# Substitutions in a nanobody designed against acyl carrier protein

The target is acyl carrier protein from Bacillota: MTEEVILEKIIALIKKQRSRIDFDITEKTALKDDLGVDSIELVEFVINIEDEFGIDIPDEDVDGMVSMGDMLNYLVKRLNQS

The starting nanobody, numbered sequentially rather than by an antibody scheme: EVQVVESGGGLVQPGGSLRLSCAASGFTSSSTRIVIAWYRQAPGNQHERVAIIGSGHSYIYPDSVKGRFTISRDNAKNTGYLQMNSLKSEDTAVYYCARIEISRRTHEETEYWGQGTQVTVSS

In silico complex, binder last:
Amino acid sequence: MTEEVILEKIIALIKKQRSRIDFDITEKTALKDDLGVDSIELVEFVINIEDEFGIDIPDEDVDGMVSMGDMLNYLVKRLNQS
Amino acid sequence: EVQVVESGGGLVQPGGSLRLSCAASGFTSSSTRIVIAWYRQAPGNQHERVAIIGSGHSYIYPDSVKGRFTISRDNAKNTGYLQMNSLKSEDTAVYYCARIEISRRTHEETEYWGQGTQVTVSS
Repeated sequence: MTEEVILEKIIALIKKQRSRIDFDITEKTALKDDLGVDSIELVEFVINIEDEFGIDIPDEDVDGMVSMGDMLNYLVKRLNQS
Repeated sequence: EVQVVESGGGLVQPGGSLRLSCAASGFTSSSTRIVIAWYRQAPGNQHERVAIIGSGHSYIYPDSVKGRFTISRDNAKNTGYLQMNSLKSEDTAVYYCARIEISRRTHEETEYWGQGTQVTVSS
């Protein structure tokens, strides 16, 4: 699965979870500060990512994710390591 | 079944500090994600969430306590903490811990609440 397809799926999941996004979502977008998700919303988002890509993401790995780019790079690694 | 017990409440003077603990016991499936929240309720008021922490060490505070309260957790002890500094008389309330378990399989949320611990800020 290509990086571009993974990014498109991530953005689609964010838009499905949040009904209105007033700005462009990029690799630099902060998961907490720019998207404004609370702790429950972040947990729900991670669960939706796991379902979409068929993987388990340990809490330790989520701790390192500050931006959309962090999430994308993580998913590229996980999905290409099988 | 998970059980939740708060501790650390008490009487303190304005400007003082307290540390609340939220200890969980019982079985938790490895297929769940955990969120810990602290709420407070004074007589005649609706309860107010004063801190929440989840996966990714994500934490949020309302303006009423921001800069004074700090939530943390120790996953090895199944315990959450609320450090309360610079306490004011308006912080007087019963403080409740909620442990929220979210299933990675079913997406179901299960909430476990403690009985509450009294915090009184009075000179």

Nothing here is measured; every structure and every effect on binding is a prediction.

1. The first mutant makes two substitutions in the binder's CDR2 loop, H57I and S58I. His57 rests against target Asp63, and Ser58 hydrogen-bonds to target Ser39 through both backbone and side chain. In the prediction, the pair seems not to matter for binding. The mutant cannot be placed reliably, so its contacts offer no explanation. The starting design remains the current lead.

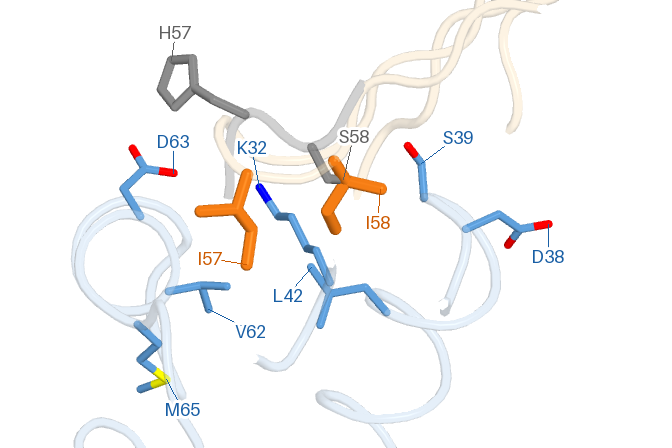
H57I and S58I laid onto the earlier pose, with old side chains gray, new ones orange, and target residues, including Ser39 and Asp63, blue. Here and below, any dashes link polar atoms that lie close in one sampled model; the text goes by what most predictions agree on, which may be fewer bonds.

2. I52N changes a CDR2 residue lying against target Ser39 and Ile40, while H107Y changes a CDR3 histidine that touches target Ile47 and hydrogen-bonds to Asp51. As modeled, the combination appears to impair binding. The new contacts are uncertain; losing either nonpolar packing or the histidine's hydrogen bond could be responsible.

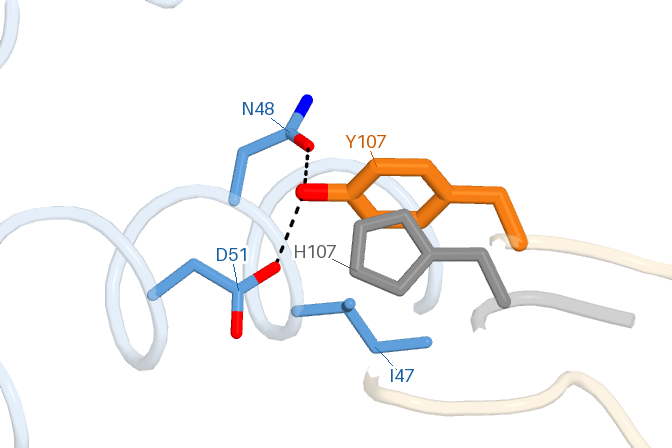
H107Y beside target Ile47, Asn48 and Asp51.

3. G56H and R104F come together. The backbone of binder Gly56 hydrogen-bonds to target Asp63, and Arg104 in CDR3 forms a salt bridge with target Glu50. Against the current lead, this mutant ranks lower for predicted binding. No dependable structure emerges, and the cost cannot be assigned to either substitution.

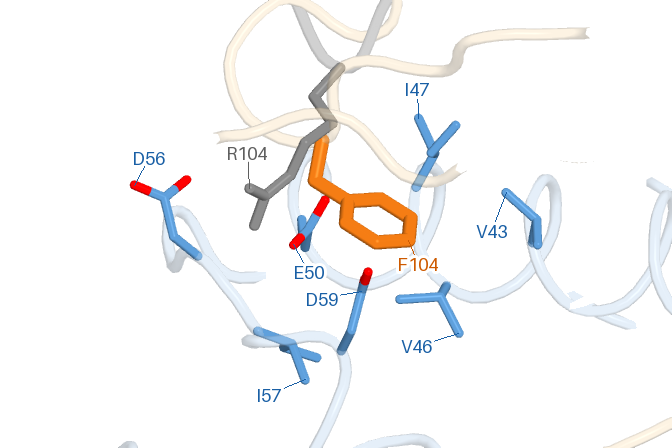
R104F with target Ile47, Glu50, Asp56 and Asp59.

4. I53T alters a CDR2 residue that only grazes target Ser39, and H107I replaces the histidine meeting target Ile47 and Asp51. If tested, this mutant is expected to fall behind the current lead. Its placement is unresolved, but an isoleucine side chain cannot hydrogen-bond to the aspartate, which may contribute.

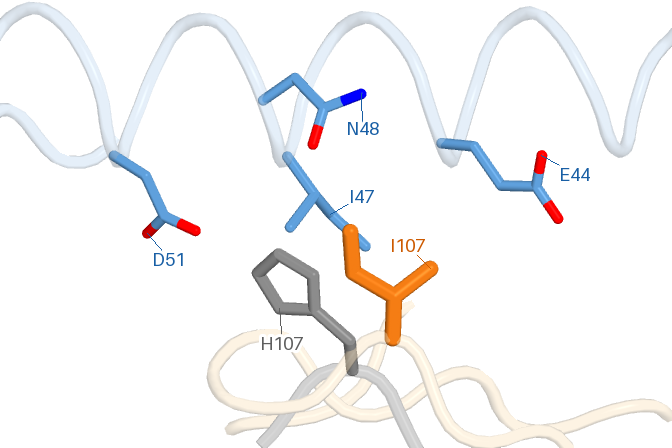
H107I near target Glu44, Ile47, Asn48 and Asp51.

5. E109R reverses the charge of a CDR3 glutamate close to target Glu44. The substitution seems to help predicted binding. Arg109 now lies against target Ile40, and binder framework residue Arg49 gains a salt bridge to target Asp38, although binder Ser58 loses its packing with target Ser39. Relief of repulsion between two negative charges is a likely reason. E109R is carried forward.

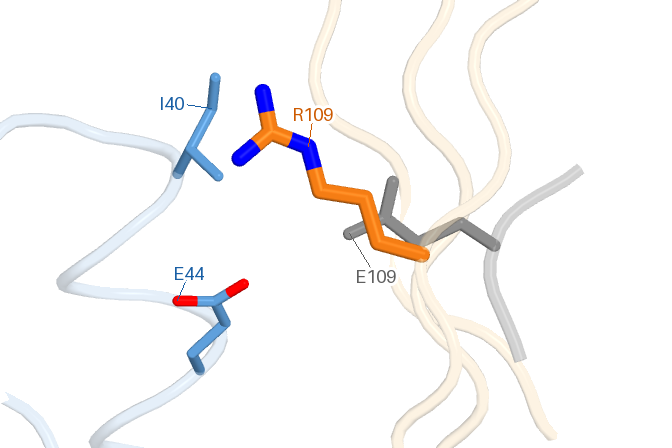
E109R with target Ile40 and Glu44.

6. R33Q replaces a CDR1 arginine that covers target Val43 and Ile47, forms salt bridges with Glu50 and Asp59, and hydrogen-bonds to the Ile57 backbone. In the model, it appears to impair binding severely. No trustworthy pose results. Glutamine is shorter and neutral, so the loss of both salt bridges probably matters.

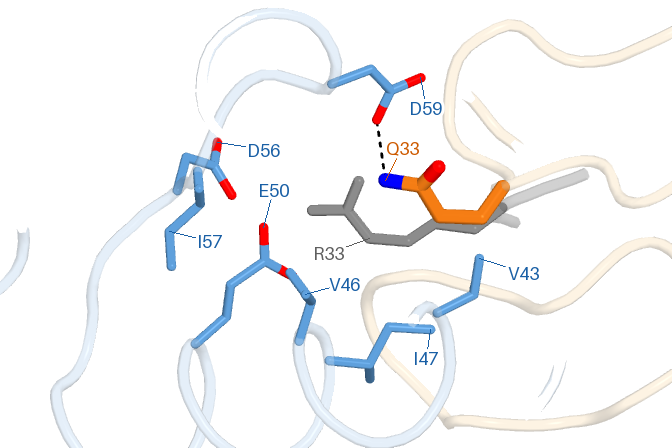
R33Q among target Val43, Ile47, Glu50, Ile57 and Asp59.

7. Y59D puts an acid in place of a CDR2 tyrosine resting on target Lys32 and Ser39. Compared with the current lead, it ranks about equally for predicted binding. The new aspartate hardly reaches either residue, and packing is lost between binder Arg104 and target Ile47 and between binder Arg109 and target Ile40. These contacts apparently count for little here. The substitution is not kept.

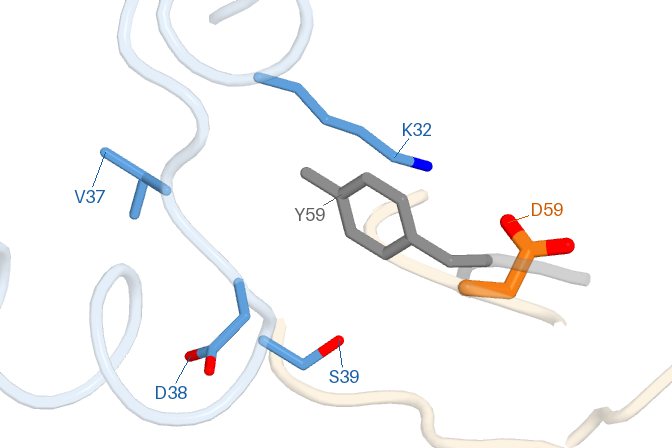
Y59D near target Lys32, Val37, Asp38 and Ser39.

8. H107Q changes only the CDR3 histidine, which in the current lead touches target Ile47 and hydrogen-bonds to Asn48 and Asp51. By prediction, this mutant should come out behind. Its contacts cannot be established. Since glutamine can also form hydrogen bonds, the result suggests that the ring's shape matters as well as its polarity.

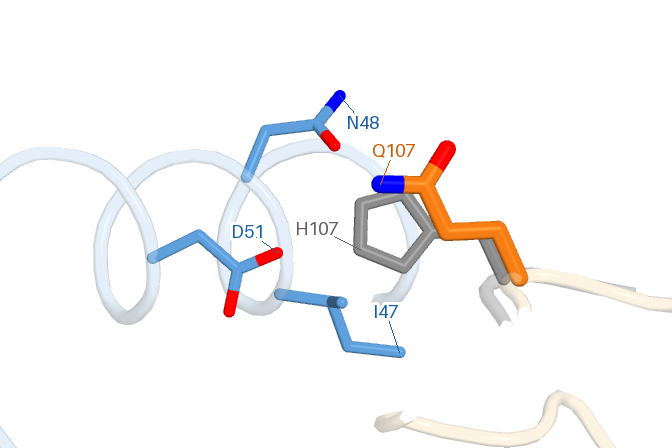
H107Q laid onto the earlier pose, with target Ile47, Asn48 and Asp51.

9. V35L enlarges a CDR1 residue sitting on target Ser39, Ile40 and Val43, and G54Y adds a ring where a CDR2 glycine just brushes target Ser39. Together they seem to help predicted binding greatly. Leu35 keeps the same partners, while Tyr54 lies against target Leu42, Val43 and Asp59, hydrogen-bonding to the last. Among other shifts, binder Ser55 moves its hydrogen bond from target Asp59 to Asp63, and binder Tyr61 gains one to target Asp38. Better filling of space against the target's helices may explain the gain, though neither substitution is isolated. Both are carried forward.

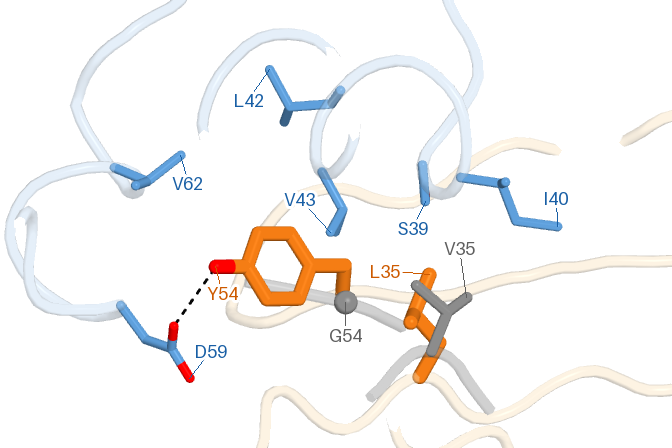
V35L and G54Y with target Ser39, Ile40, Leu42, Val43 and Asp59.

10. Y54F removes the hydroxyl from the tyrosine bonded to target Asp59. R104N replaces an arginine that now forms salt bridges with target Glu50, Asp56 and Asp59 and a hydrogen bond to the Ile57 backbone. Modeled together, they appear to enhance binding. Phe54 contacts target Val43, Asp59 and Val62, while Asn104 scarcely meets the target. Binder His107 gains a hydrogen bond to target Asp51, and binder His57 leaves target Val62 and Asp63. The contacts do not readily explain an improvement despite three lost salt bridges. This mutant becomes the current lead.

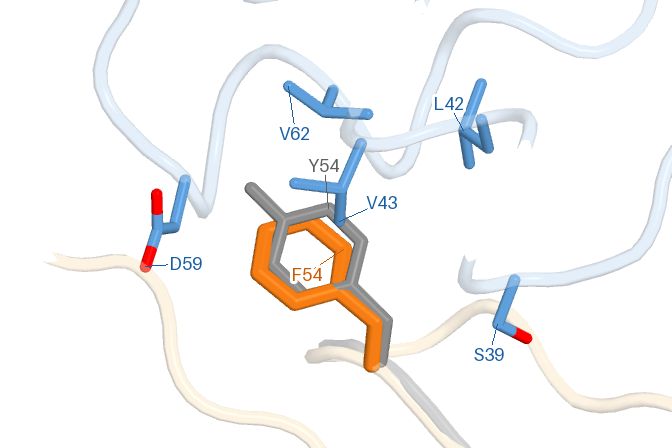
Y54F with target Leu42, Val43, Asp59 and Val62.

11. R33K exchanges the arginine bridging target Glu50 and Asp59 for another positive residue, and Y61H replaces a CDR2 tyrosine that touches and hydrogen-bonds to target Asp38. Set beside the current lead, the mutant ranks lower for computed binding. Lys33 retains the arginine's contacts and adds target Ile47; His61 still touches the aspartate but loses the hydrogen bond. That loss is a plausible cause, though lysine may also be an imperfect substitute.

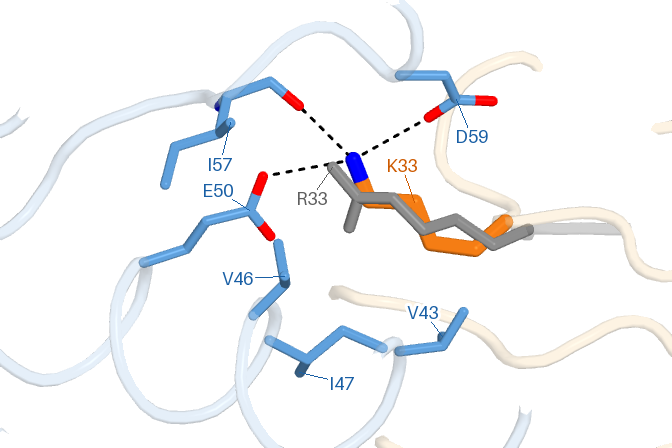
R33K with target Val43, Ile47, Glu50 and Asp59.

12. I52Y and H57N both fall in CDR2. Ile52 lies on target Ser39 and Ile40, while His57 now contacts target Asp38, Ser39 and Leu42, with two hydrogen bonds to the serine. In a test, the mutant would be expected to trail the current lead. Tyr52 shifts to target Asp38 and Ile40, and Asn57 keeps both hydrogen bonds but packs only against target Leu42. A looser fit around the serine may be the cost.

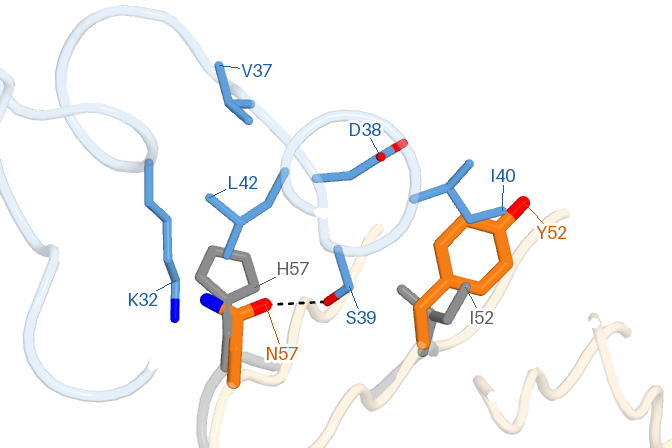
I52Y and H57N near target Asp38, Ser39, Ile40 and Leu42.

13. G56V and S58P alter CDR2 residues whose backbones hydrogen-bond to target Asp63 and Lys32, respectively. The pair seems to hurt modeled binding. Val56 preserves its bond, but Pro58 has no stable contact, and binder His57 loses its backbone bond to target Ser39 and its contact with Leu42. CDR3 gains some contacts, evidently without compensating. Both new residues restrict the backbone, so they may distort CDR2.

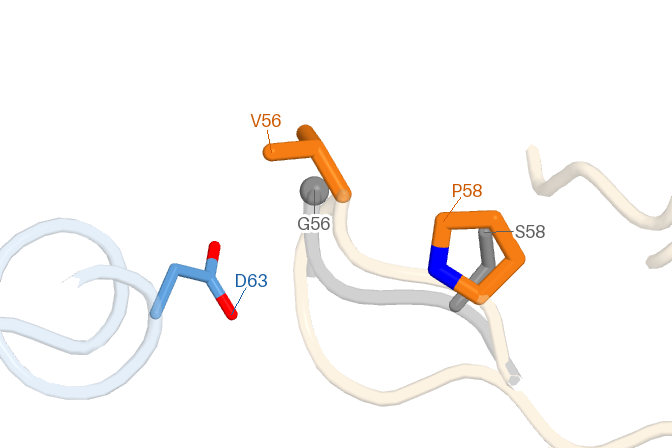
G56V and S58P with target Asp63, the old binder laid onto the new pose.

14. S55K replaces the CDR2 serine bonded to target Asp63, and H57T replaces the histidine against target Asp38, Ser39 and Leu42. When modeled, they appear to weaken binding. Lys55 rests on target Asp59 without forming a salt bridge, while Thr57 keeps only the backbone bond to target Ser39 and the Leu42 contact. The lost side-chain hydrogen bonds probably outweigh any benefit of added positive charge.

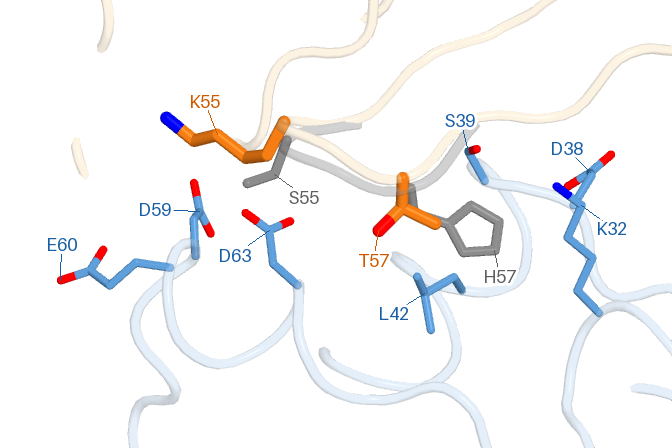
S55K and H57T with target Ser39, Leu42, Asp59 and Asp63.

15. G56A adds a methyl group to the glycine bonded to target Asp63, and Y59I replaces a tyrosine now spread across target Lys32, Val37 and Asp38. Relative to the current lead, this mutant ranks far lower for predicted binding. Ala56 loses the hydrogen bond, and Ile59 only skims target Lys32. Binder His57 and Ser58 also lose their backbone bonds to the target, suggesting that this whole stretch of CDR2 is unseated.

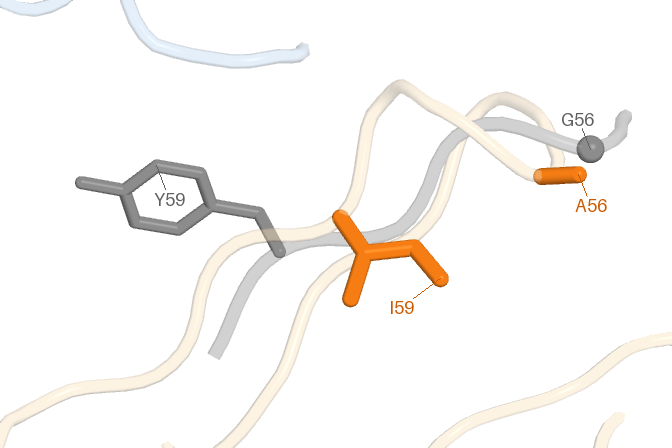
G56A and Y59I, the old binder laid onto the new pose, with no target residues drawn.

16. R33F puts a ring in place of the arginine paired with target Glu50 and Asp59, while F54K puts a charge in place of the ring on target Val43, Asp59 and Val62. If the prediction holds, the mutant should finish far behind the current lead. Its binding geometry is uncertain, but removing salt bridges and bringing lysine to a partly nonpolar patch could both be costly.

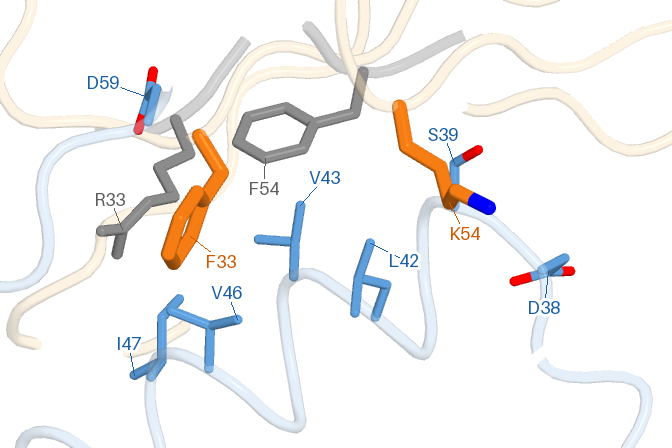
R33F and F54K laid onto the earlier pose, with target Leu42, Val43, Ile47 and Asp59.

17. L35S shortens the leucine covering target Ser39, Ile40 and Val43, and H107A trims the histidine meeting target Ile47 and Asp51. These substitutions seem to hurt predicted binding badly. The model settles on no reliable arrangement; the smaller side chains presumably leave nonpolar target surface uncovered, and alanine cannot supply the histidine's hydrogen bond.

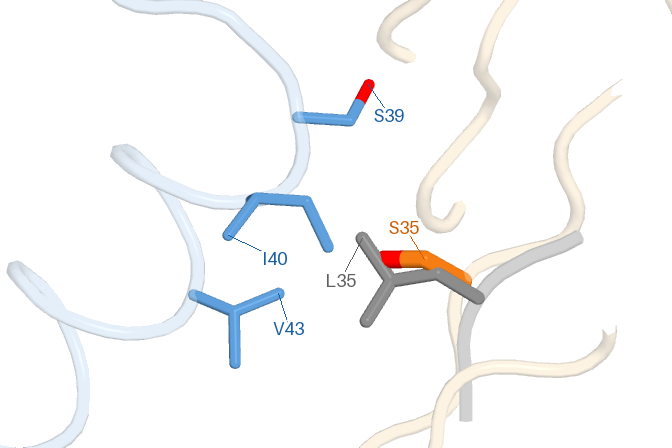
L35S with target Ser39, Ile40 and Val43.

The best design overall is mutant 10, which differs from the start by V35L, G54F, R104N and E109R. It ranks far above the start for predicted binding, with moderate confidence in its modeled interface.

Its sequence is: EVQVVESGGGLVQPGGSLRLSCAASGFTSSSTRILIAWYRQAPGNQHERVAIIFSGHSYIYPDSVKGRFTISRDNAKNTGYLQMNSLKSEDTAVYYCARIEISNRTHERTEYWGQGTQVTVSS

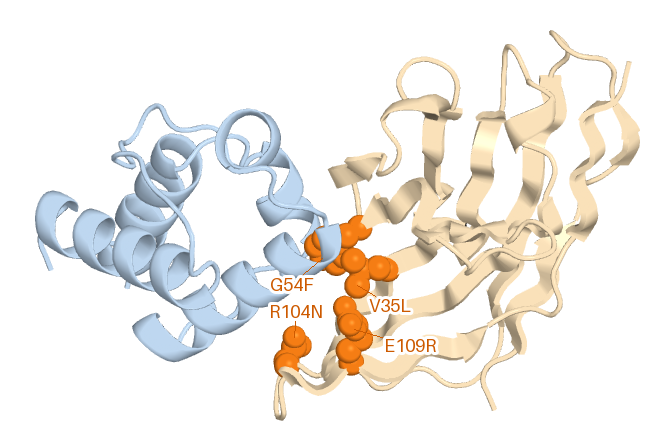
The final complex, with the target pale blue, the binder pale orange and side chains that differ from the start as orange spheres.

The predictions favor a binder that covers the target's nonpolar helical surface at Ile40, Val43 and Ile47 while pairing with the surrounding acids. Binder Leu35, Ile52, Phe54 and Ile102 provide the hydrophobic cover. Arginine is favored at binder position 33 to bridge target Glu50 and Asp59, and histidine at 107 to meet target Ile47 and Asp51; single substitutions support both choices. Around target Asp38, the model uses a salt bridge from binder Arg49 and the rings of binder Tyr59 and Tyr61. Binder Ser55, Gly56, His57 and Ser58 hydrogen-bond to target Asp63, Ser39 and Lys32, and this stretch seems best kept polar and flexible, although that evidence comes from paired substitutions.

The predictions argue against an acid at binder position 109 near target Glu44, a neutral residue at 33, shrinking 35 and 107 together, and stiffening CDR2. Nor do they reward positive charge everywhere on this acidic site: the mutants with lysine at binder position 54 or 55 fall behind, and the best design does without Arg104.